The target was a C-type lysozyme inhibitor domain-containing protein from Pseudomonas: MKGLLALVALAALGGCSSMSSPQQNDPWNRWVCDSNAEVHWRYIDSAQKEVDVRLNQSDQVFRLKAEPGAASGTLYSNNVLAFVNKGSEGLIYWDATNDLIGRGCKAR

The starting antibody Fv, numbered sequentially along each chain, was: VH: QVQLVQSGAEVKKPGASVKVSCKASGYTFRIRIMNWVRQAPGQGLEWMGNILVIVGETNYNEKFKNRVTMTRDTSTSTVYMELSSLRSEDTAVYYCARDYRRRFAYWGQGTLVTVSS VL: DIVMTQSPDSLAVSLGERATINCKSSQSLLDSINDINLLTWYQQKPGQPPKLLIYWASTRASGVPDRFSGSGSGTDFTLTISSLQAEDVAVYYCQNDYSDPYTFGGGTKVEIK

Structure prediction before any mutation:
Amino acid sequence: MKGLLALVALAALGGCSSMSSPQQNDPWNRWVCDSNAEVHWRYIDSAQKEVDVRLNQSDQVFRLKAEPGAASGTLYSNNVLAFVNKGSEGLIYWDATNDLIGRGCKAR
Amino acid sequence: QVQLVQSGAEVKKPGASVKVSCKASGYTFRIRIMNWVRQAPGQGLEWMGNILVIVGETNYNEKFKNRVTMTRDTSTSTVYMELSSLRSEDTAVYYCARDYRRRFAYWGQGTLVTVSS
Amino acid sequence: DIVMTQSPDSLAVSLGERATINCKSSQSLLDSINDINLLTWYQQKPGQPPKLLIYWASTRASGVPDRFSGSGSGTDFTLTISSLQAEDVAVYYCQNDYSDPYTFGGGTKVEIK
């Protein structure tokens, strides 16, 4: 099939994967909380098991996993940072210290 | 050792309100969500609602939503459950229970509320 | 609301024999994101709060003896006490931890025969 030859040709170019970067071109959702904190987040996978989160102007990325019980909203945590996605709004806090970062976080 | 210590037993008349407290004692430990569960004498367990402690957001069982209020005081590590317009069928032991990752591993000792005329 | 139905309402079991308690939910309790069944079992003795036995359908809580085990998935769950001891005389409850209201089963009273 011609499709297999096309895939081999792309692999033969080698540099294409390094040129495209290992980073995904996934769009970030930008949410702003009542505290003016900025939460940039995106799903990692189609099953919504994980999210990436960045805070404010920081380049630090937190990878968070969904905790059980996602019926009415999903809590994502890595035991340091917690992000609750309620669909149209969210909550973000330091899970390790129980310190609120922001509530009422929405697309702005 | 962590304990959940509830306020003492109360006797109320129909139409009154009761406010039960639940304090984490021993040493500081993280509580995300506190649940309230009641048990009428000789009966099973009934979930009333919960509170997300960090922000005070509540989620009530529809059966109680017009009569129950849950609050917290973060400075004292205490949560409260208030039930208004009491009736005889509200006679029960009221428990607080700590939720962590859908597990109720820690329960208060229970607070008996008796509603009698 | 998810209805939780326990059976039997009570059972009498000889010391050292197997006790089996069934719990059925009106809806699946499977969290497909985490591949975990959100069903919890409690033991309650008179005058005491409930004690956590099993969470996530089959995971034994800390300090709970090996004779207690949980099984099942979706809507059908079982608590098994493989060799009943005198201290196991109690009422046992299952609970839906999947969605609010987080409803409980009606309880099963276990007695020594």

All structures and binding effects here were computed, and only experiments could confirm them.

## Variant 1: heavy-chain positions 30 and 102

Heavy-chain Arg30 to Thr was paired with heavy-chain Arg102 to Tyr. Arg30, in CDR-H1, had formed a salt bridge with target Asp95, while Arg102, in CDR-H3, had rested against target Pro68.

Applied to the starting design, the pair was predicted to strongly disfavor binding. No reliable pose emerged. Removing positive charge near acidic target loops was a plausible cause, but either mutation could have been responsible. The starting design remained the current lead.

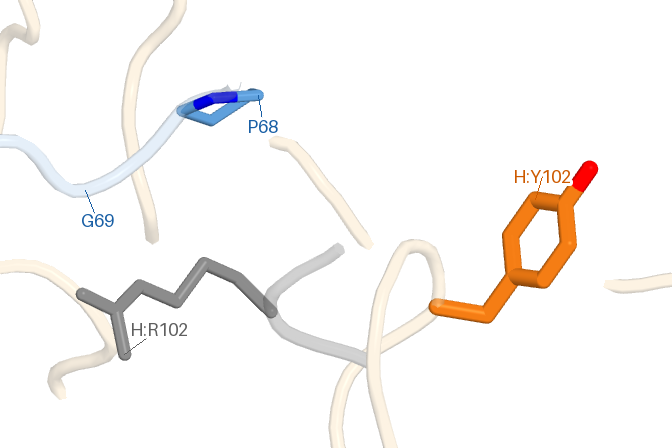
Heavy-chain Arg102 to Tyr near target Pro68 and Gly69, overlaid on the earlier pose, with the old side chain gray, the new one orange and target residues blue. In every panel, a dashed line is a polar contact in that particular model; the text goes by what most predictions agree on, which may be fewer bonds.

## Variant 2: heavy-chain position 30

Heavy-chain Arg30 to Thr was tested alone, replacing the salt-bridge partner of target Asp95.

Once it was made, the predicted interaction was severely undermined, and the antibody could not be placed with confidence. This mutation was therefore enough to account for variant 1. Threonine is short and neutral, so it probably lacked the reach and charge that the Asp95 loop favored.

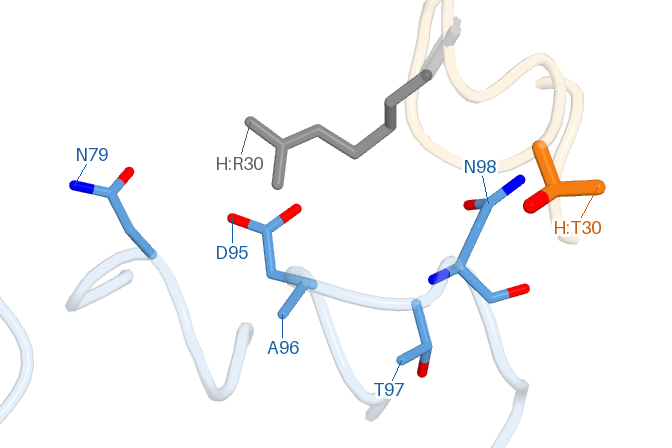
Heavy-chain Arg30 to Thr, overlaid on the earlier pose near target Asp95, Ala96 and Asn98.

## Variant 3: heavy-chain positions 30 and 32

Heavy-chain Arg30 and Arg32 were both mutated to Asn. Each had paired with target Asp95, and Arg32 had also bridged to target Glu67 and leaned on target Leu75.

The antibody ended up binding far worse in the prediction, with no dependable pose. Asparagine can donate hydrogen bonds but cannot form salt bridges, which likely left the acidic patch poorly matched. The cost at position 32 could not be separated out.

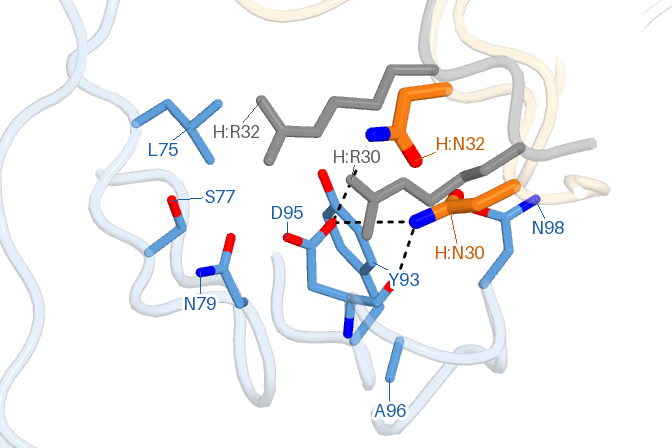
Heavy-chain Arg30 to Asn and Arg32 to Asn near target Leu75, Tyr93 and Asp95.

## Variant 4: heavy-chain position 102

Heavy-chain Arg102, which had lain against target Pro68, was mutated to Pro.

Engineered into the current lead, this mutation loosened predicted binding. Pro102 made no consistent target contact. Heavy-chain Arg101 gained a hydrogen bond to target Ser77, while heavy-chain Val55 lost its backbone hydrogen bond to target Arg103. Proline probably fell short of the target loop and may also have constrained CDR-H3, so it was dropped.

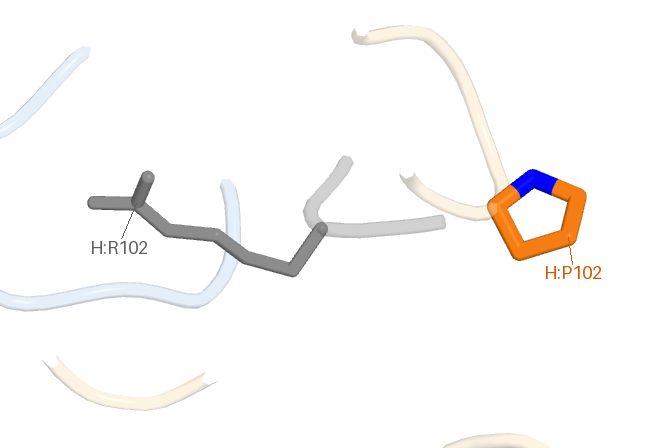
Heavy-chain Arg102 to Pro, with the old binder overlaid on the new pose and no target residue near enough to draw.

## Variant 5: light-chain position 33

Light-chain Ile33 to Leu changed a CDR-L1 residue that had packed against target Lys49.

The mutation was predicted to be roughly binding-neutral and was not kept. Leu33 still touched Lys49 and also reached target Ser72. The pose shifted, bringing light-chain Ile36 against target Pro68 and light-chain Tyr102 against target Lys2. Either hydrophobic isomer seemed able to cover the aliphatic part of Lys49, and the added contacts brought no clear benefit.

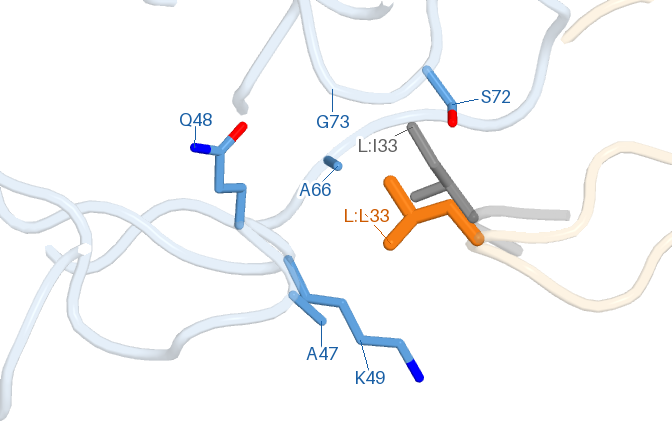
Light-chain Ile33 to Leu near target Lys49 and Ser72, with the old binder overlaid on the new pose.

## Variant 6: heavy-chain position 102 and light-chain position 31

Heavy-chain Arg102 to Pro was combined with light-chain Asp31 to Asn. Arg102 had touched target Pro68, and Asp31 had hydrogen-bonded to the backbone of target Gly69.

With both in place, the modelled interaction was badly undermined, and no credible pose remained. The drop exceeded that from Pro102 alone, suggesting that Asn31 added a cost in this setting. A neutral amide generally accepts a backbone hydrogen bond less strongly than a carboxylate does.

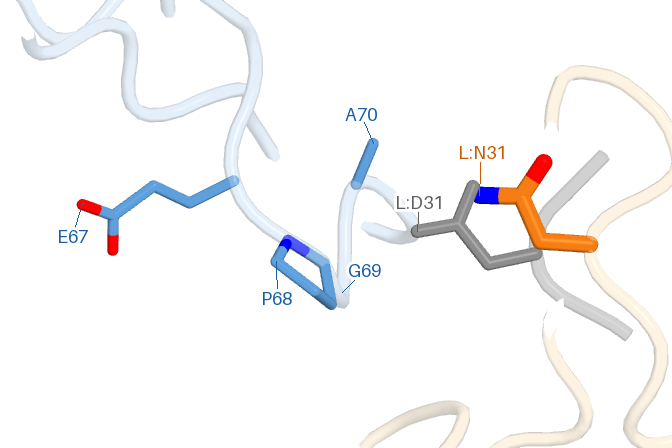
Light-chain Asp31 to Asn, overlaid on the earlier pose beside target Glu67 through Ala70.

## Variant 7: heavy-chain position 54

Heavy-chain Ile54 to Val shortened a CDR-H2 side chain that had sat against target strand residues Tyr93, Asn98, Asp99 and Leu100.

The antibody was predicted to bind better, and this variant became the current lead. Val54 kept those contacts except Asp99. Heavy-chain Arg30 now touched target Ala96, and heavy-chain Ile31 gained a backbone hydrogen bond to target Asn98. Hydrogen bonds from heavy-chain Val55 to target Arg103 and heavy-chain Arg101 to target Asn79 disappeared. The smaller side chain may have fitted a tight space better, letting CDR-H1 settle against the target.

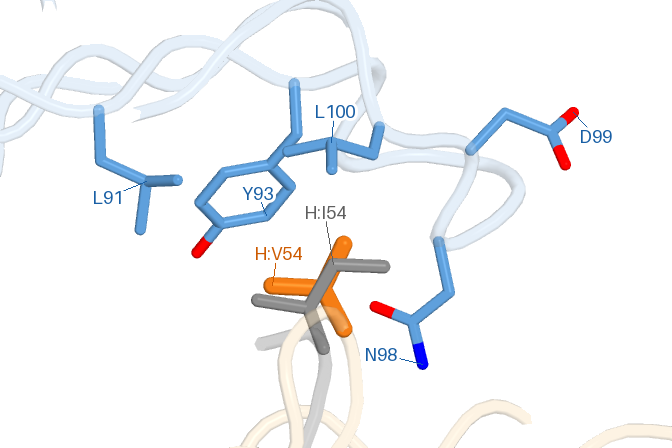
Heavy-chain Ile54 to Val among target Tyr93, Asn98, Asp99 and Leu100.

## Variant 8: heavy-chain position 30 and light-chain position 102

Heavy-chain Arg30 to Lys came with light-chain Tyr102 to Phe. Arg30 had held target Asp95 through both side chain and backbone and touched target Ala96. Tyr102, in CDR-L3, had only grazed target Ala71.

Together they roughly preserved predicted binding, so the current lead stayed. Lys30 merely brushed Ala96, Phe102 had no lasting contact, and heavy-chain Val55 regained its backbone bond to target Arg103. Since the salt bridge vanished at little net cost, a long, positive side chain near the acidic patch may have mattered more than that exact pairing.

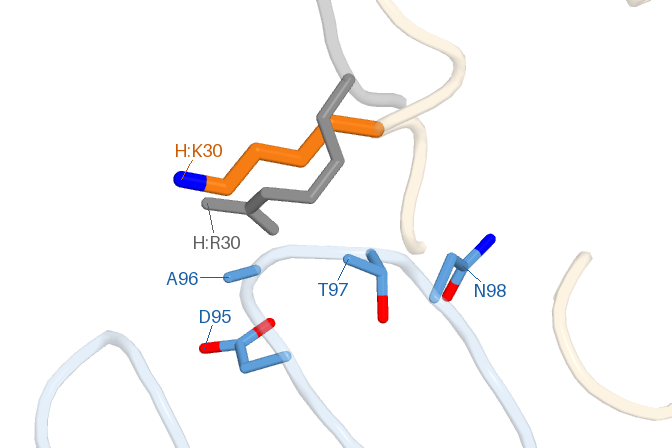
Heavy-chain Arg30 to Lys beside target Asp95 through Asn98.

## Variant 9: heavy-chain position 31 and light-chain position 97

Heavy-chain Ile31 to Arg was paired with light-chain Asp97 to Leu. Ile31 had made a backbone hydrogen bond to target Asn98, whereas Asp97, in CDR-L3, had no regular target contact.

Applied to the current lead, the pair strongly disfavored binding in the model. Arg31 formed salt bridges with target Glu67 and Asp95, touched target Leu75 and hydrogen-bonded to target Ser77. However, heavy-chain Arg32 lost its bridge to Glu67, and heavy-chain Arg30 lost its contacts with Ala96 and the Asp95 backbone. Leu97 stayed off the target. The extra arginine probably competed with its neighbors for the same partners, although it was not tested alone.

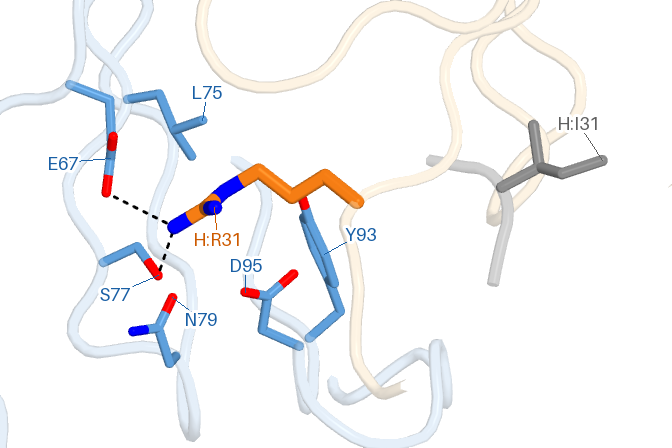
Heavy-chain Ile31 to Arg near target Glu67, Leu75, Ser77 and Asp95, with the old binder overlaid on the new pose.

## Variant 10: heavy-chain positions 31 and 54

Heavy-chain Ile31 to Tyr accompanied heavy-chain Val54 to Lys. Ile31 had bonded through its backbone to target Asn98, and Val54 had nestled against target Tyr93, Asn98 and Leu100.

Once these were made, the computed interaction was greatly weakened, leaving no trustworthy pose. Lysine may have forced a charge into a largely hydrophobic site, and tyrosine may have crowded CDR-H1. Their effects could not be separated.

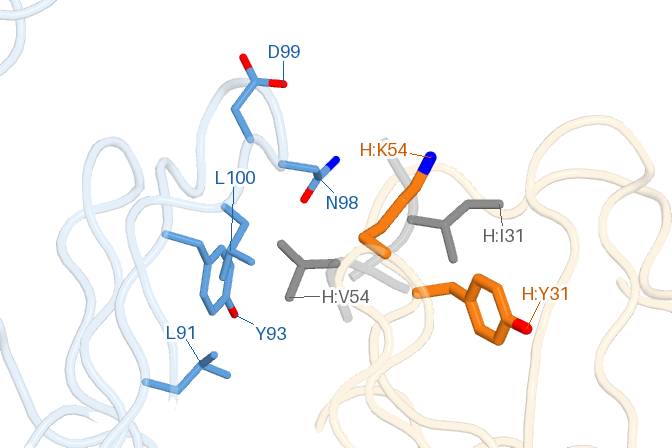
Heavy-chain Val54 to Lys and Ile31 to Tyr near target Tyr93, Asn98 and Leu100.

## Variant 11: heavy-chain positions 30 and 101

Heavy-chain Arg30 to Thr was combined with heavy-chain Arg101 to Lys. Arg30 had engaged target Asp95 and Ala96, and Arg101, in CDR-H3, had lain against target Glu67.

The antibody ended up with much worse predicted binding and no settled pose. Thr30 alone had done the same to the starting design, so this said little about Lys101.

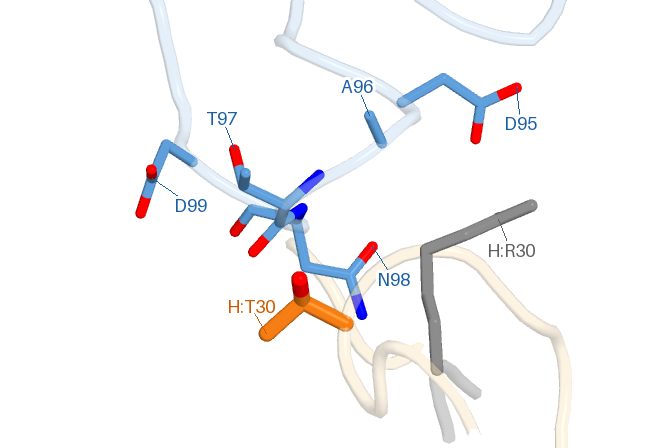
Heavy-chain Arg30 to Thr, overlaid on the earlier pose beside target Asp95 through Asp99.

## Variant 12: heavy-chain position 54

Heavy-chain Val54 to Phe placed an aromatic ring where valine had met target Tyr93, Asn98 and Leu100.

This mutation sharply loosened predicted binding, and no convincing pose was found. With valine ahead of isoleucine and phenylalanine far behind, the site appeared to have room only for a compact side chain.

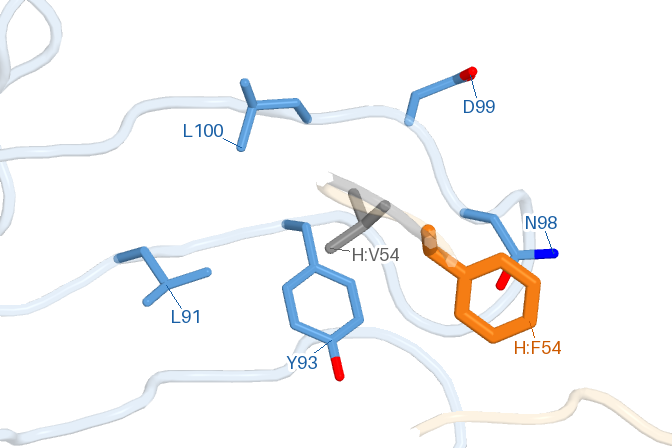
Heavy-chain Val54 to Phe near target Leu91, Tyr93, Asn98 and Leu100.

## Variant 13: light-chain positions 38 and 98

Light-chain Leu38 to Asp was paired with light-chain Tyr98 to Asn. Leu38, in CDR-L1, had touched target Pro68, and Tyr98, in CDR-L3, had touched target Ala70.

The pair was predicted to strongly disfavor binding, and the pose became uncertain. Both mutations replaced packing surface with small polar groups, likely a poor match for proline and alanine. Asp38 may also have been repelled by target Glu67.

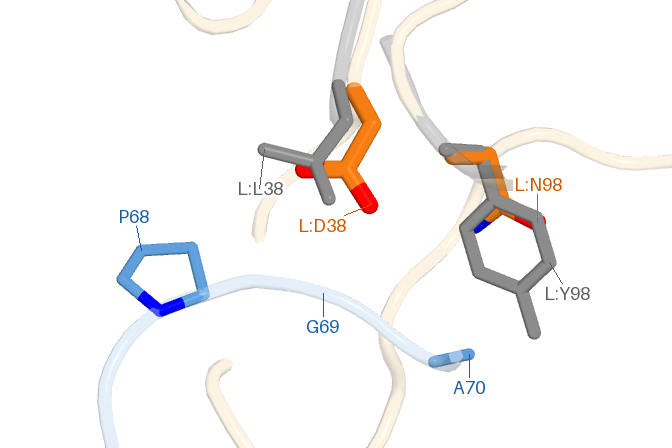
Light-chain Leu38 to Asp and Tyr98 to Asn, overlaid on the earlier pose near target Pro68, Gly69 and Ala70.

## Variant 14: heavy-chain position 55

Heavy-chain Val55 to Thr changed a CDR-H2 residue that had rested on target Leu91, Leu100 and Arg103.

The predicted interaction stayed about as it was in the current lead, and the mutation was not adopted. Thr55 kept Leu91 and Arg103 but lost Leu100. Threonine's valine-like shape probably let the site tolerate a hydroxyl.

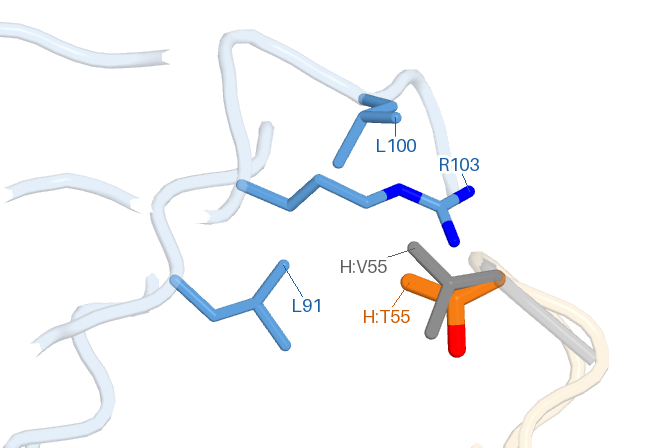
Heavy-chain Val55 to Thr beside target Leu91, Leu100 and Arg103.

## Variant 15: heavy-chain position 55 and light-chain position 97

Heavy-chain Val55 to Ile came with light-chain Asp97 to Leu. Val55 had contacted target Leu91, Leu100 and Arg103, while Asp97 had no persistent target contact.

The antibody bound better in the prediction, and both mutations entered the current lead. Ile55 kept the same partners, and Leu97 remained off the target, so the contacts alone did not explain the gain. Isoleucine may have covered the leucines more fully, or removing Asp97's charge may have helped indirectly. Leu97's presence here also made heavy-chain Arg31 the likelier problem in variant 9.

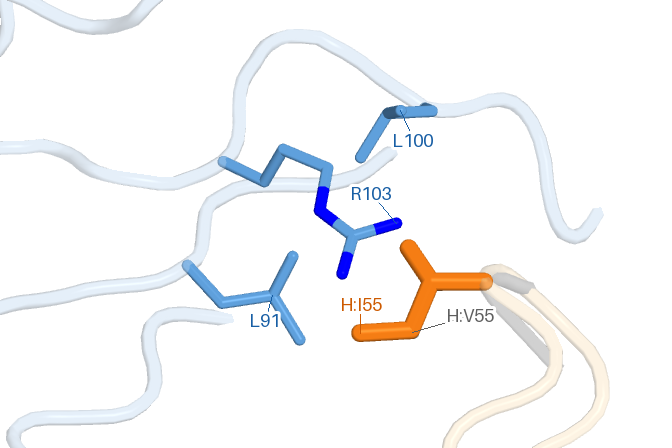
Heavy-chain Val55 to Ile beside target Leu91, Leu100 and Arg103.

## Variant 16: heavy-chain position 102 and light-chain position 38

Heavy-chain Arg102 to Phe was combined with light-chain Leu38 to Trp. Both original residues had touched target Pro68, and Arg102 had also reached target Gly69.

Engineered into the current lead, the pair greatly loosened predicted binding, with no well-defined pose. Aromatic rings often pack well on proline, but these may have crowded a loop that was already surrounded. Losing the arginine's charge could also have contributed.

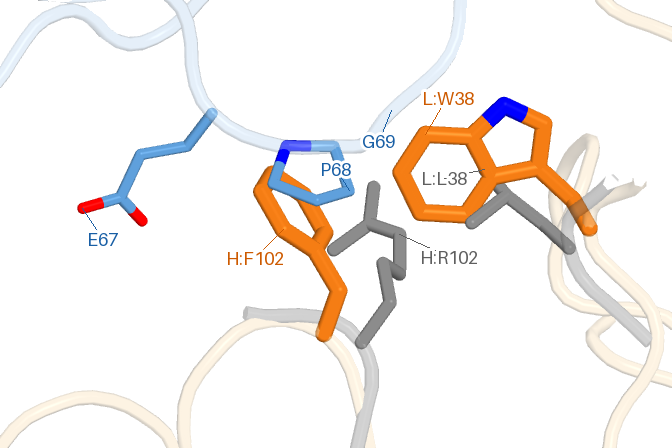
Heavy-chain Arg102 to Phe and light-chain Leu38 to Trp, overlaid on the earlier pose near target Glu67, Pro68 and Gly69.

## The overall lead and the target's preferences

Variant 15 was the best design, carrying heavy-chain Ile54 to Val, heavy-chain Val55 to Ile and light-chain Asp97 to Leu. It was predicted to bind far better than the start, with a confidently modelled interface.

Its sequence was: VH: QVQLVQSGAEVKKPGASVKVSCKASGYTFRIRIMNWVRQAPGQGLEWMGNILVVIGETNYNEKFKNRVTMTRDTSTSTVYMELSSLRSEDTAVYYCARDYRRRFAYWGQGTLVTVSS VL: DIVMTQSPDSLAVSLGERATINCKSSQSLLDSINDINLLTWYQQKPGQPPKLLIYWASTRASGVPDRFSGSGSGTDFTLTISSLQAEDVAVYYCQNLYSDPYTFGGGTKVEIK

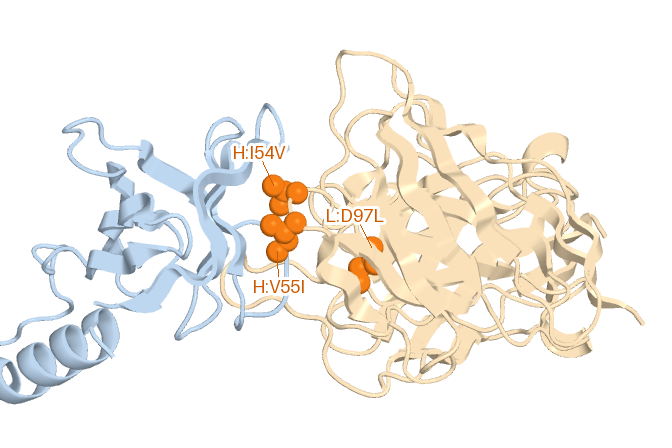
The final complex, with the target pale blue, the binder pale orange and side chains differing from the start as orange spheres.

At target Asp95 and Glu67, the predictions favored long, positive side chains: Arg or possibly Lys at heavy-chain 30, with heavy-chain Arg32 bridging both acids. On the target strands around Leu91, Tyr93 and Leu100, they favored compact Val at heavy-chain 54 and a beta-branched residue at 55, with Ile in the best design. Heavy-chain Glu57 paired with target Lys86 but was never varied.

Around the target loop from Pro68 to Ala70, the predictions favored keeping heavy-chain Arg102 and light-chain Leu38 and Tyr98 for packing, and light-chain Asp31 as a hydrogen-bond acceptor, though the light-chain evidence came from paired mutations.

They argued against a short, neutral residue at heavy-chain 30, bulk at heavy-chain 54 and proline at heavy-chain 102. Less directly, they also disfavored another arginine at heavy-chain 31, a charge at heavy-chain 54, and swapping the residues around the target's Pro68 loop for small polar groups or large rings.